# Shaping a minibinder against a GYD domain protein

The target is a GYD domain protein from Actinomycetes. Its site is a largely hydrophobic surface formed mainly by two helices, with an adjoining loop and strand.

Target sequence: MPTFVYLGNYTASGLEGAMRDGFESRVTAVSDLLEAHGGKLLQMGFCLGEYDFVIVADVPDRKTALIAPMVAGAAGTVSVSTIELISAIEMSEVASMAKSSDFRVAGSGGN

Starting binder, 75 residues with three helices: SSFLDLEGMTKEQIISLAKFALAFVGDEEVREALRALLEMMEEPGTTPEEAREGLAEVLDMVRARAEERRREQGH

A model of the two together, with the target as the first chain:
């Protein structure tokens, strides 16, 4: 199951809402959404600076991984960067393919 | 209709998404709509189709209200 990292920032209104409602409810909402869609929250933390929060989760596929950031972003309370992690094993396989492949001959057998 | 394709989601998945949206929406009218929708969806007689339609309408409100708020803050 792929792992995703969400790097987020609150807008002014989003931070005000979180301060009013409590940050624990945000963690619960994220965890419950992931569980309902076959995922798992691995870690969620809050920080101030370049990013305000970080979420690390196992999510079954890309479409599922994009639901939460689209809803939250459309609400105008956060901005989120979504990062799919690629395993070290998979990265090594890609490197081997790149070393041994001739990408310039793509389509030579197709009409 | 909605900016999200909710087709294929179970009622439980739609409920969880509505609860998530409620945690991240600041607009009180939209929050009230989400609470009413959650109350309706938690009744055993509500079909997945009714739940999807209800959530799609509320999520469209989320986008519309957020865009209106940005324009007001940009003045």
């Amino acid at each position: 199951m792929p792992t995703f990292v969400y790097l987020g920032n609150y807008t002014a209104s989003g931070l005000e809402g979180a301060m009013r409602d409590g940050f624990e409810s945000r963690v619960t909402a994220v965890s419950d959404l992931l569980e309902a869609h076959g995922g798992k929250l691995l870690q969620m933390g809050f920080c101030l600076g370049e990013y305000d929060f970080v979420i690390v989760a196992d999510v079954p596929d890309r479409k599922t991984a994009l639901i939460a950031p689209m809803v939250a972003g459309a609400a105008g309370t956060v901005s989120v960067s979504t990062i799919e992690l690629i395993s070290a094993i998979e990265m090594s396989e890609v490197a081997s393919m790149a070393k041994s492949s001739d990408f310039r001959v793509a389509g030579s057998g197709g009409n | 209709s909605s900016f999200l394709d909710l087709e294929g989601m179970t009622k439980e998945q739609i409920i969880s998404l509505a609860k998530f949206a409620l945690a991240f929406v600041g607009d009180e009218e939209v929050r009230e709509a989400l609470r009413a929708l959650l109350e309706m969806m938690e009744e055993p007689g509500t079909t997945p189709e009714e739940a999807r339609e209800g959530l799609a309408e509320v999520l469209d409100m989320v986008r519309a209200r957020a865009e209106e708020r940005r324009r007001e803050q940009g003045h």

Nothing here rests on measurement; every structure and outcome is predicted.

At the start, binder helix 1 lays Leu17, Phe20 and Phe24 across target residues that include Val30, Leu33, Ile67 and Ala72. The binder's N-terminal loop reaches target Met70, and helix 3 meets target Val71 and Ala75. Each step modifies the running best and is compared with it. Residues belong to the binder unless labelled as the target's.

## Helix 2 and the flanks of the interface

Step 1. Introduced into this binder, tyrosine in place of Arg31 is a large setback for predicted binding. The arginine, on helix 2, forms a salt bridge with target Asp21, whereas the variant cannot be placed on the target with confidence. A neutral ring cannot supply that charge pairing, which may be the cause. Arg31 stays.

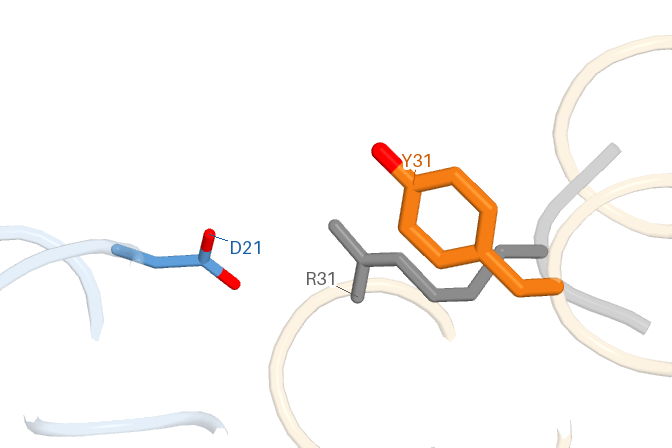
Tyrosine in place of Arg31 beside target Asp21, with the old side chain gray, the new one orange and the target's residues blue. Dashes in these pictures mark polar contacts in a single prediction; a bond that most other predictions lack is treated as absent in the text.

Step 2. Per the model, alanine in place of Gly26 with lysine in place of Arg63 probably enhances recognition of the target. Loop residue 26 grazes target Thr77 before and after, and now brushes target Ser13 too. Position 63 on helix 3 still only skims target Ala74, and Phe3 loses target Met70. These contacts do not explain the gain, though alanine may stiffen the loop. Both substitutions carry forward.

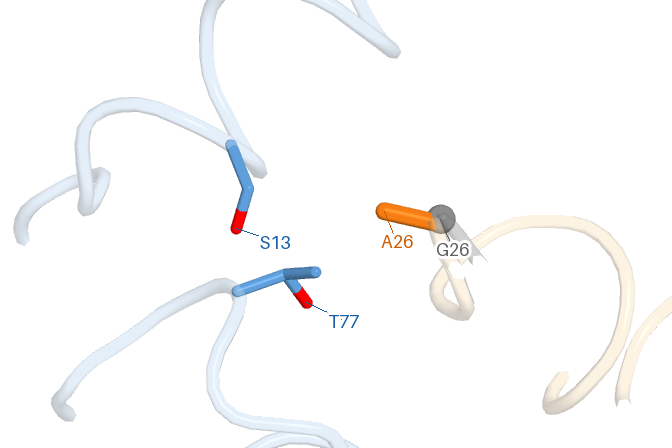
Alanine in place of Gly26, with target Ser13 and Thr77.

Step 3. With tyrosine in place of Phe3 and proline in place of Ala21, predicted affinity falls sharply. Beforehand, Phe3 rests on target Ala74 and Ala21 just reaches target Val71; afterwards, no reliable pose emerges. Proline lacks a backbone NH and may disrupt helix 1, but its effect cannot be separated from the tyrosine's. Neither is kept.

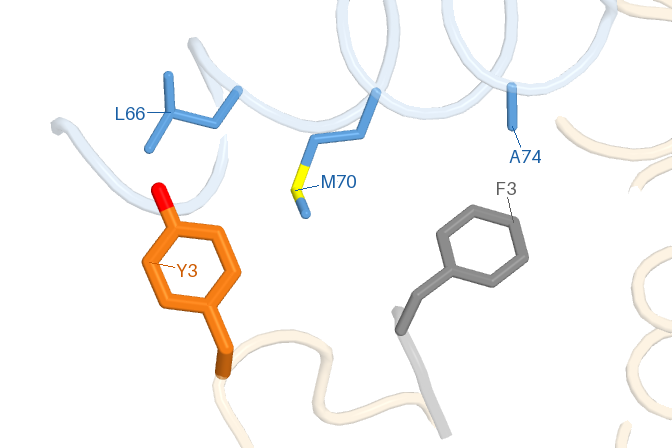
Tyrosine in place of Phe3, overlaid on the earlier pose, with target Leu66, Met70 and Ala74.

Step 4. Valine in place of Phe3 with tryptophan in place of Leu59 is a major setback for modelled binding. The tryptophan turns a marginal touch on target Val71 into packing against target Val71 and Ala74. However, the short valine loses Phe3's hold on that same alanine, and Phe24 leaves target Val30. The new packing apparently fails to repay these losses, and the pair is dropped.

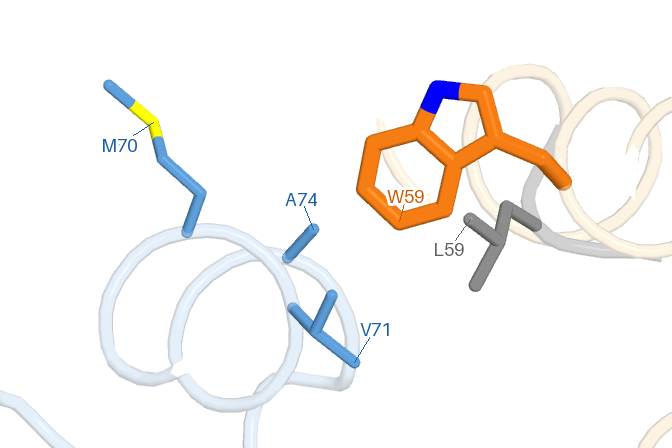
Tryptophan in place of Leu59, with target Met70, Val71 and Ala74.

## Helix 1 and its neighbours

Step 5. Phenylalanine in place of Met9 with glutamate in place of Gln13 probably impairs recognition severely, per the model. Both original residues lie against target His37, and Gln13 also hydrogen-bonds to the backbone of target Ala36. The variant has no dependable placement, leaving open whether the rigid ring or the new charge is responsible. The running best stands.

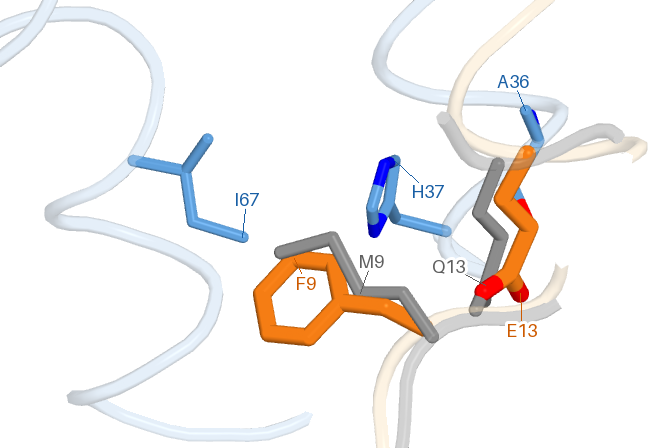
Phenylalanine in place of Met9 and glutamate in place of Gln13, overlaid on the earlier pose, with target Ala36, His37 and Ile67.

Step 6. For the variant with phenylalanine in place of Leu17 and tyrosine in place of Phe24, computed affinity drops steeply. Leu17 bridges target Leu33 and Ile67, while Phe24 nestles among target Arg26, Val30, Ala72 and Val78. With both enlarged, no convincing complex forms, suggesting little room here for extra bulk or a hydroxyl. Both are discarded.

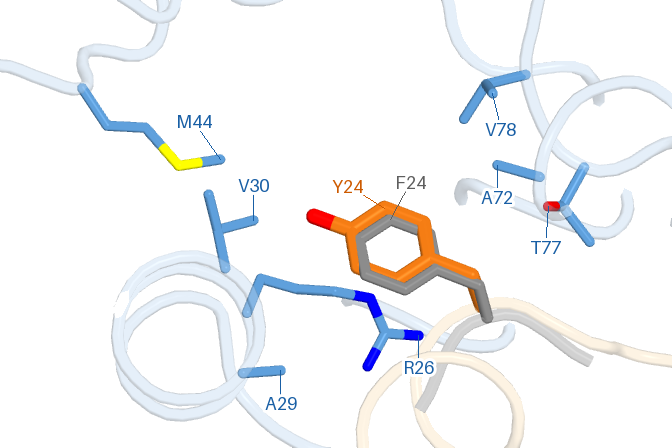
Tyrosine in place of Phe24, with target Arg26, Val30, Ala72, Thr77 and Val78.

Step 7. Introduced into helix 2, serine in place of the binder's Val30 is an improvement for predicted binding. Neither side chain makes lasting contact with the target, yet Phe3 regains target Met70 and Lys63 settles onto target Ala74. The benefit seems indirect, perhaps a shift in how the binder's helices sit together. Ser30 joins the running best.

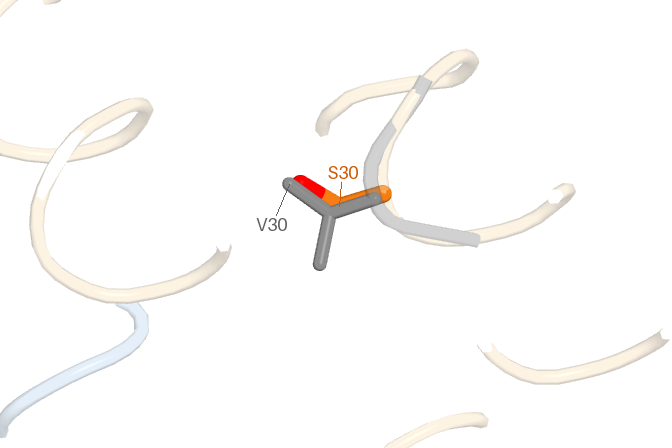
Serine in place of binder Val30, with no target residue near enough to draw.

Step 8. Per the model, aspartate in place of Ala23 with tryptophan in place of Leu59 probably weakens recognition greatly. Aspartate keeps the backbone hydrogen bond to target Arg26 and adds target Ala29; tryptophan extends position 59 from target Val71 to Ala74. Meanwhile Leu4, Phe24 and Lys63 lose target Ile67, Val30 and Ala74, respectively. Both Trp59 variants loosen Phe24, hinting that the large ring displaces the binder. Neither substitution is retained.

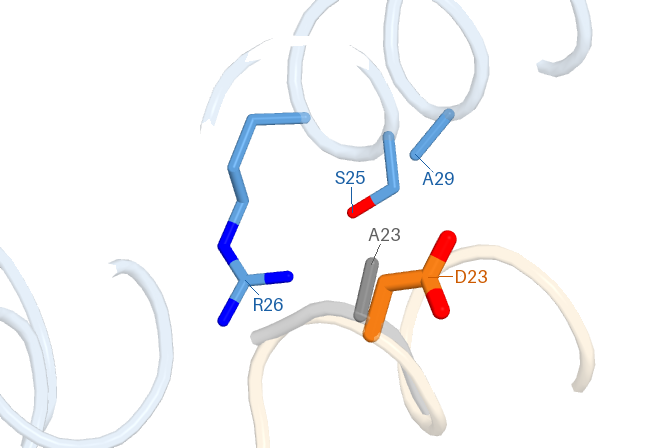
Aspartate in place of Ala23, with target Ser25, Arg26 and Ala29.

## Helix 3 and the N-terminal loop

Step 9. With methionine in place of Leu4 and phenylalanine in place of Lys63, expected affinity decreases. Methionine gives up the leucine's packing on target Ile67. The phenylalanine keeps target Ala74 and reaches target Val71, but Leu59 loses that valine, so the ring may merely take over a neighbour's contact. The running best is unchanged.

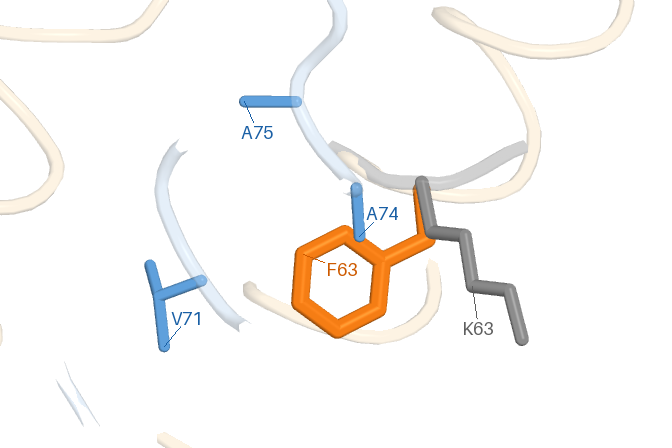
Phenylalanine in place of Lys63, with target Val71, Ala74 and Ala75.

Step 10. Methionine in place of Leu4, now with proline in place of Ala66, is a large setback for computed binding. This time methionine holds target Ile67 and adds target Val71, and Ala23 leans on target Arg26. Position 66 loses target Ala75, however, while Phe3 and Lys63 leave target Met70 and Ala74. Proline plausibly distorts helix 3, though it is not tested alone. The pair is set aside.

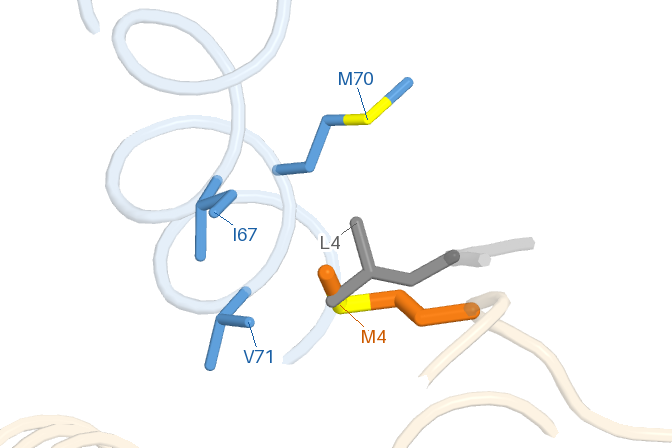
Methionine in place of Leu4, with target Ile67, Met70 and Val71.

Step 11. The model suggests that glutamate in place of Lys19 with asparagine in place of Leu59 badly impairs recognition. Lys19 has no stable partner on the target, whereas Leu59 covers target Val71. The variant's position is uncertain. A polar amide may suit that valine poorly, and the charge reversal on helix 1 could also contribute. Neither carries forward.

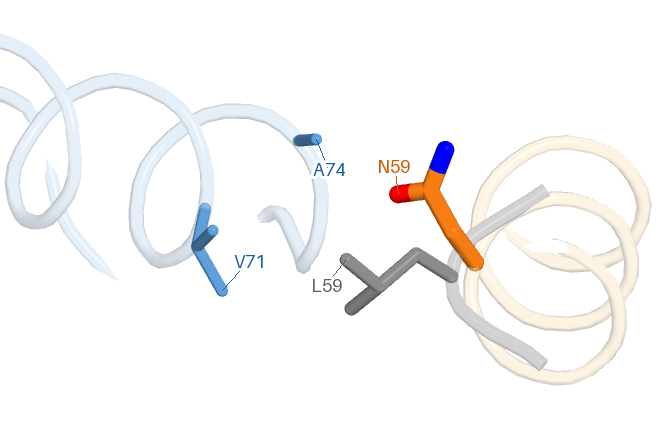
Asparagine in place of Leu59, overlaid on the earlier pose, with target Val71 and Ala74.

Step 12. With glutamate in place of Phe24 and methionine in place of Ala66, predicted affinity is far lower. The original ring lies against target Val30, Ala72 and Val78, and the alanine against target Ala75; the variant finds no trustworthy pose. Burying a carboxylate in that nonpolar pocket is probably costly, and methionine may crowd helix 3. Both are dropped.

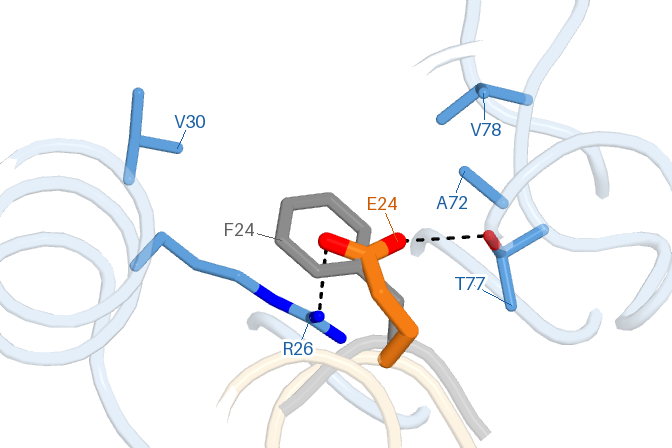
Glutamate in place of Phe24, with target Arg26, Val30, Ala72, Thr77 and Val78.

## Along the target helix from Arg26 to His37

Step 13. Introduced together, histidine in place of Gln13 and valine in place of Ser16 are a severe setback for modelled binding. Histidine reproduces the glutamine's contacts, and valine spreads from target Leu33 onto target Asp32 and Ala36. Farther off, Leu4 trades target Ile67 for Met70, Phe24 loses target Val30, and Arg31's salt bridge breaks. Added bulk may tilt helix 1. The running best remains.

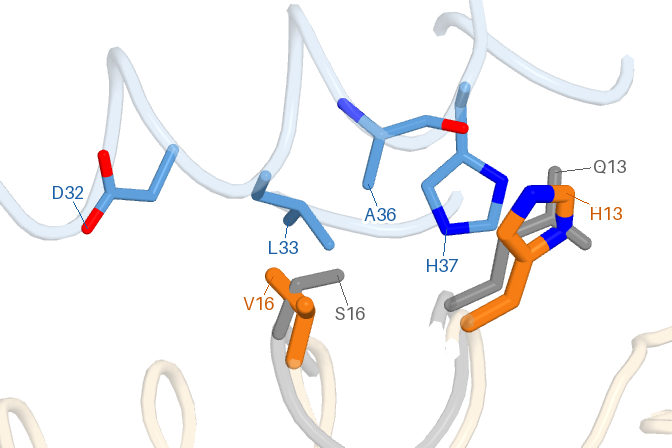
Histidine in place of Gln13 and valine in place of Ser16, with target Asp32, Leu33, Ala36 and His37.

Step 14. Per the model, serine in place of Met9 with methionine in place of Ala21 probably harms recognition greatly. Serine appears too short to reach target His37 and Ile67 as Met9 does. Position 21 now presses on target Val71, which it previously only grazed, but Phe3, Leu4 and Lys63 each lose a contact. The N-terminal loop may have lost its anchor. Neither is adopted.

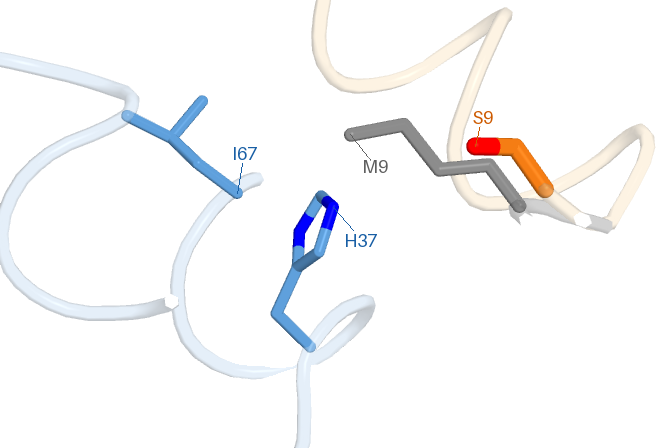
Serine in place of Met9, with target His37 and Ile67.

Step 15. With glutamate in place of Gln13 and alanine in place of Ser16, computed affinity is roughly maintained. Position 13 stays against target His37, exchanging its hydrogen bond to target Ala36 for a backbone one to that histidine. Alanine keeps target Leu33. Phe24 loses target Val30 and Arg31 its salt bridge, so those losses alone need not be damaging. The running best keeps Gln13 and Ser16.

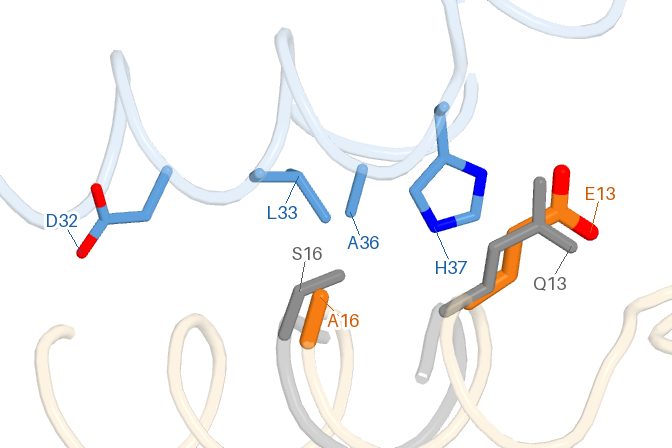
Glutamate in place of Gln13 and alanine in place of Ser16, with target Asp32, Leu33, Ala36 and His37.

Step 16. Tryptophan in place of Leu4 with leucine in place of Phe20 is a heavy setback for predicted binding. Leu4 touches target Ile67, and Phe20 spans both helices, meeting target Ala29, Val30, Leu33, Ala68, Val71 and Ala72. The variant cannot be placed reliably. Leucine may underfill this central space, while tryptophan may crowd the loop. Both are rejected.

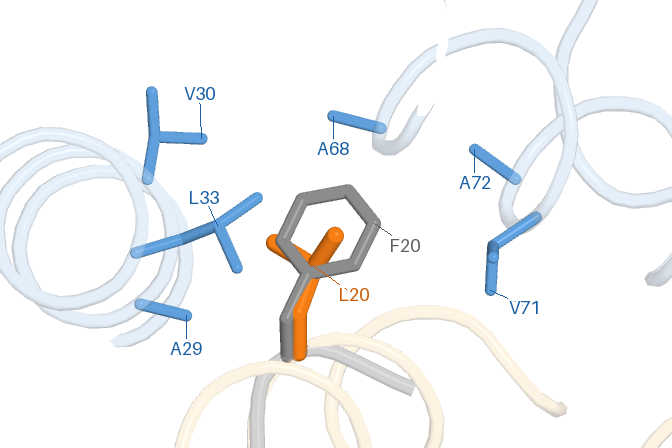
Leucine in place of Phe20, with target Ala29, Val30, Leu33, Ala68, Val71 and Ala72.

Step 17. Arginine in place of Ala23 with asparagine in place of Ala66 probably impairs recognition sharply, per the model. Ala23 makes a backbone hydrogen bond to target Arg26, and Ala66 meets target Ala75; afterwards no pose is secure. Repulsion between arginines or a polar amide in a nonpolar contact could be responsible. Both alanines stay.

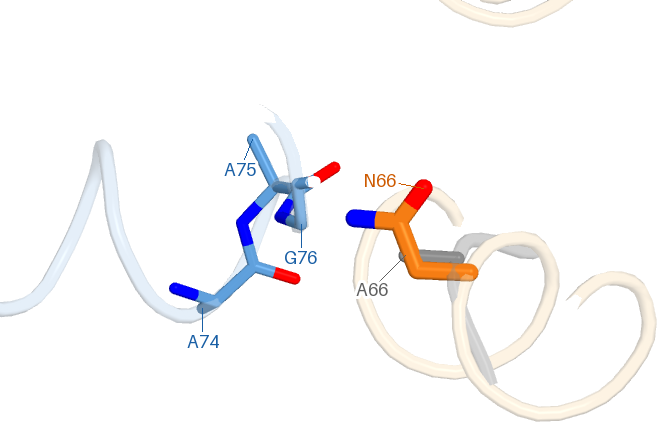
Asparagine in place of Ala66, overlaid on the earlier pose, with target Ala74, Ala75 and Gly76.

Step 18. With alanine in place of Ser16 and serine in place of Val25, predicted affinity increases. Position 16 still rests on target Leu33, and loop position 25 still only brushes target Ala75 and Thr77, so the contacts offer no explanation. Alanine may stabilize helix 1, and serine may suit the loop. Both enter the running best.

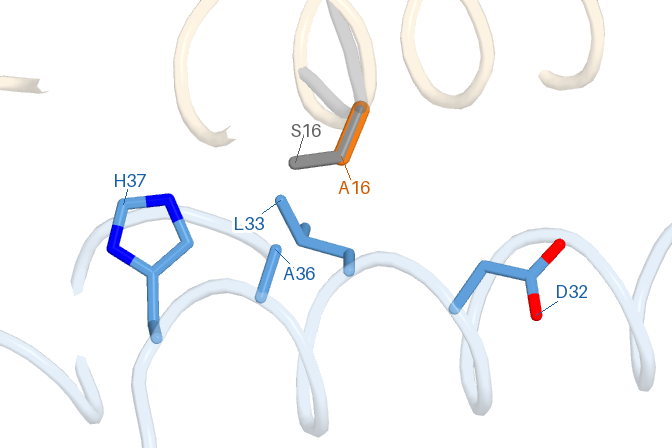
Alanine in place of Ser16, with target Asp32, Leu33, Ala36 and His37.

Step 19. Glutamate in place of Ala23 with glutamine in place of His75 is an essentially neutral change for modelled binding. Glutamate retains the backbone bond to target Arg26, hydrogen-bonds to target Ser25 and lies along target Ser25, Arg26 and Ala29. Position 75 has no persistent contact either way. The cost of stripping water from glutamate may offset its new contacts. Neither is kept.

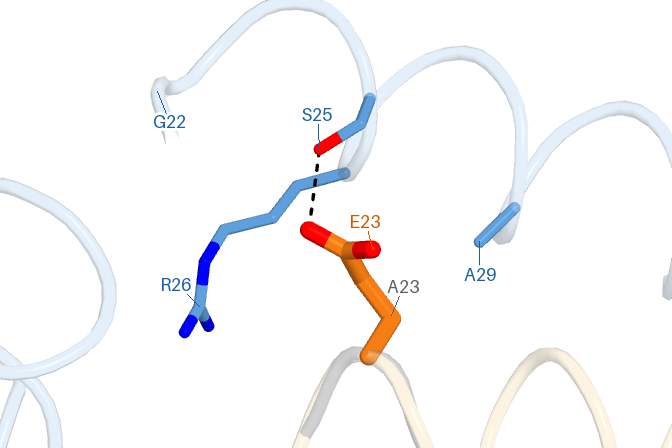
Glutamate in place of Ala23, with target Gly22, Ser25, Arg26 and Ala29.

## The whole interface

The overall best comes from step 18 and is predicted to bind far better than the start. Its substitutions are Ala16, Ser25, Ala26, Ser30 and Lys63.

Final sequence: SSFLDLEGMTKEQIIALAKFALAFSADEESREALRALLEMMEEPGTTPEEAREGLAEVLDMVKARAEERRREQGH

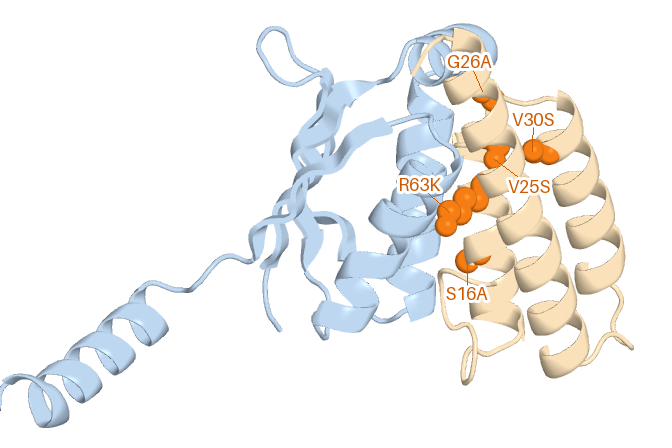
The final complex, with the target pale blue, the binder pale orange and side chains that differ from the start as orange spheres.

The predictions favor a hydrophobic core on helix 1: Phe20 between the target's helices, Phe24 beside target Val78, and Leu17 across target Leu33 and Ile67. Around it they favor nonpolar Phe3, Leu4 and Met9 in the N-terminal loop, and modest aliphatic side chains at 59, 62 and 66 facing target Val71 and Ala75. At the rim, they favor arginine at 31 opposite target Asp21, glutamine or possibly glutamate at 13, and a small residue at 16.

The predicted gains come from small or conservative substitutions at or beyond the edge of the interface, with only Ser30 tested alone. Extra local contacts are no guarantee of progress. Although mostly drawn from paired substitutions, the predictions argue against proline within helices, bulky rings at 59 or 63, polar residues at 9, 24, 59 or 66, and resizing the core side chains.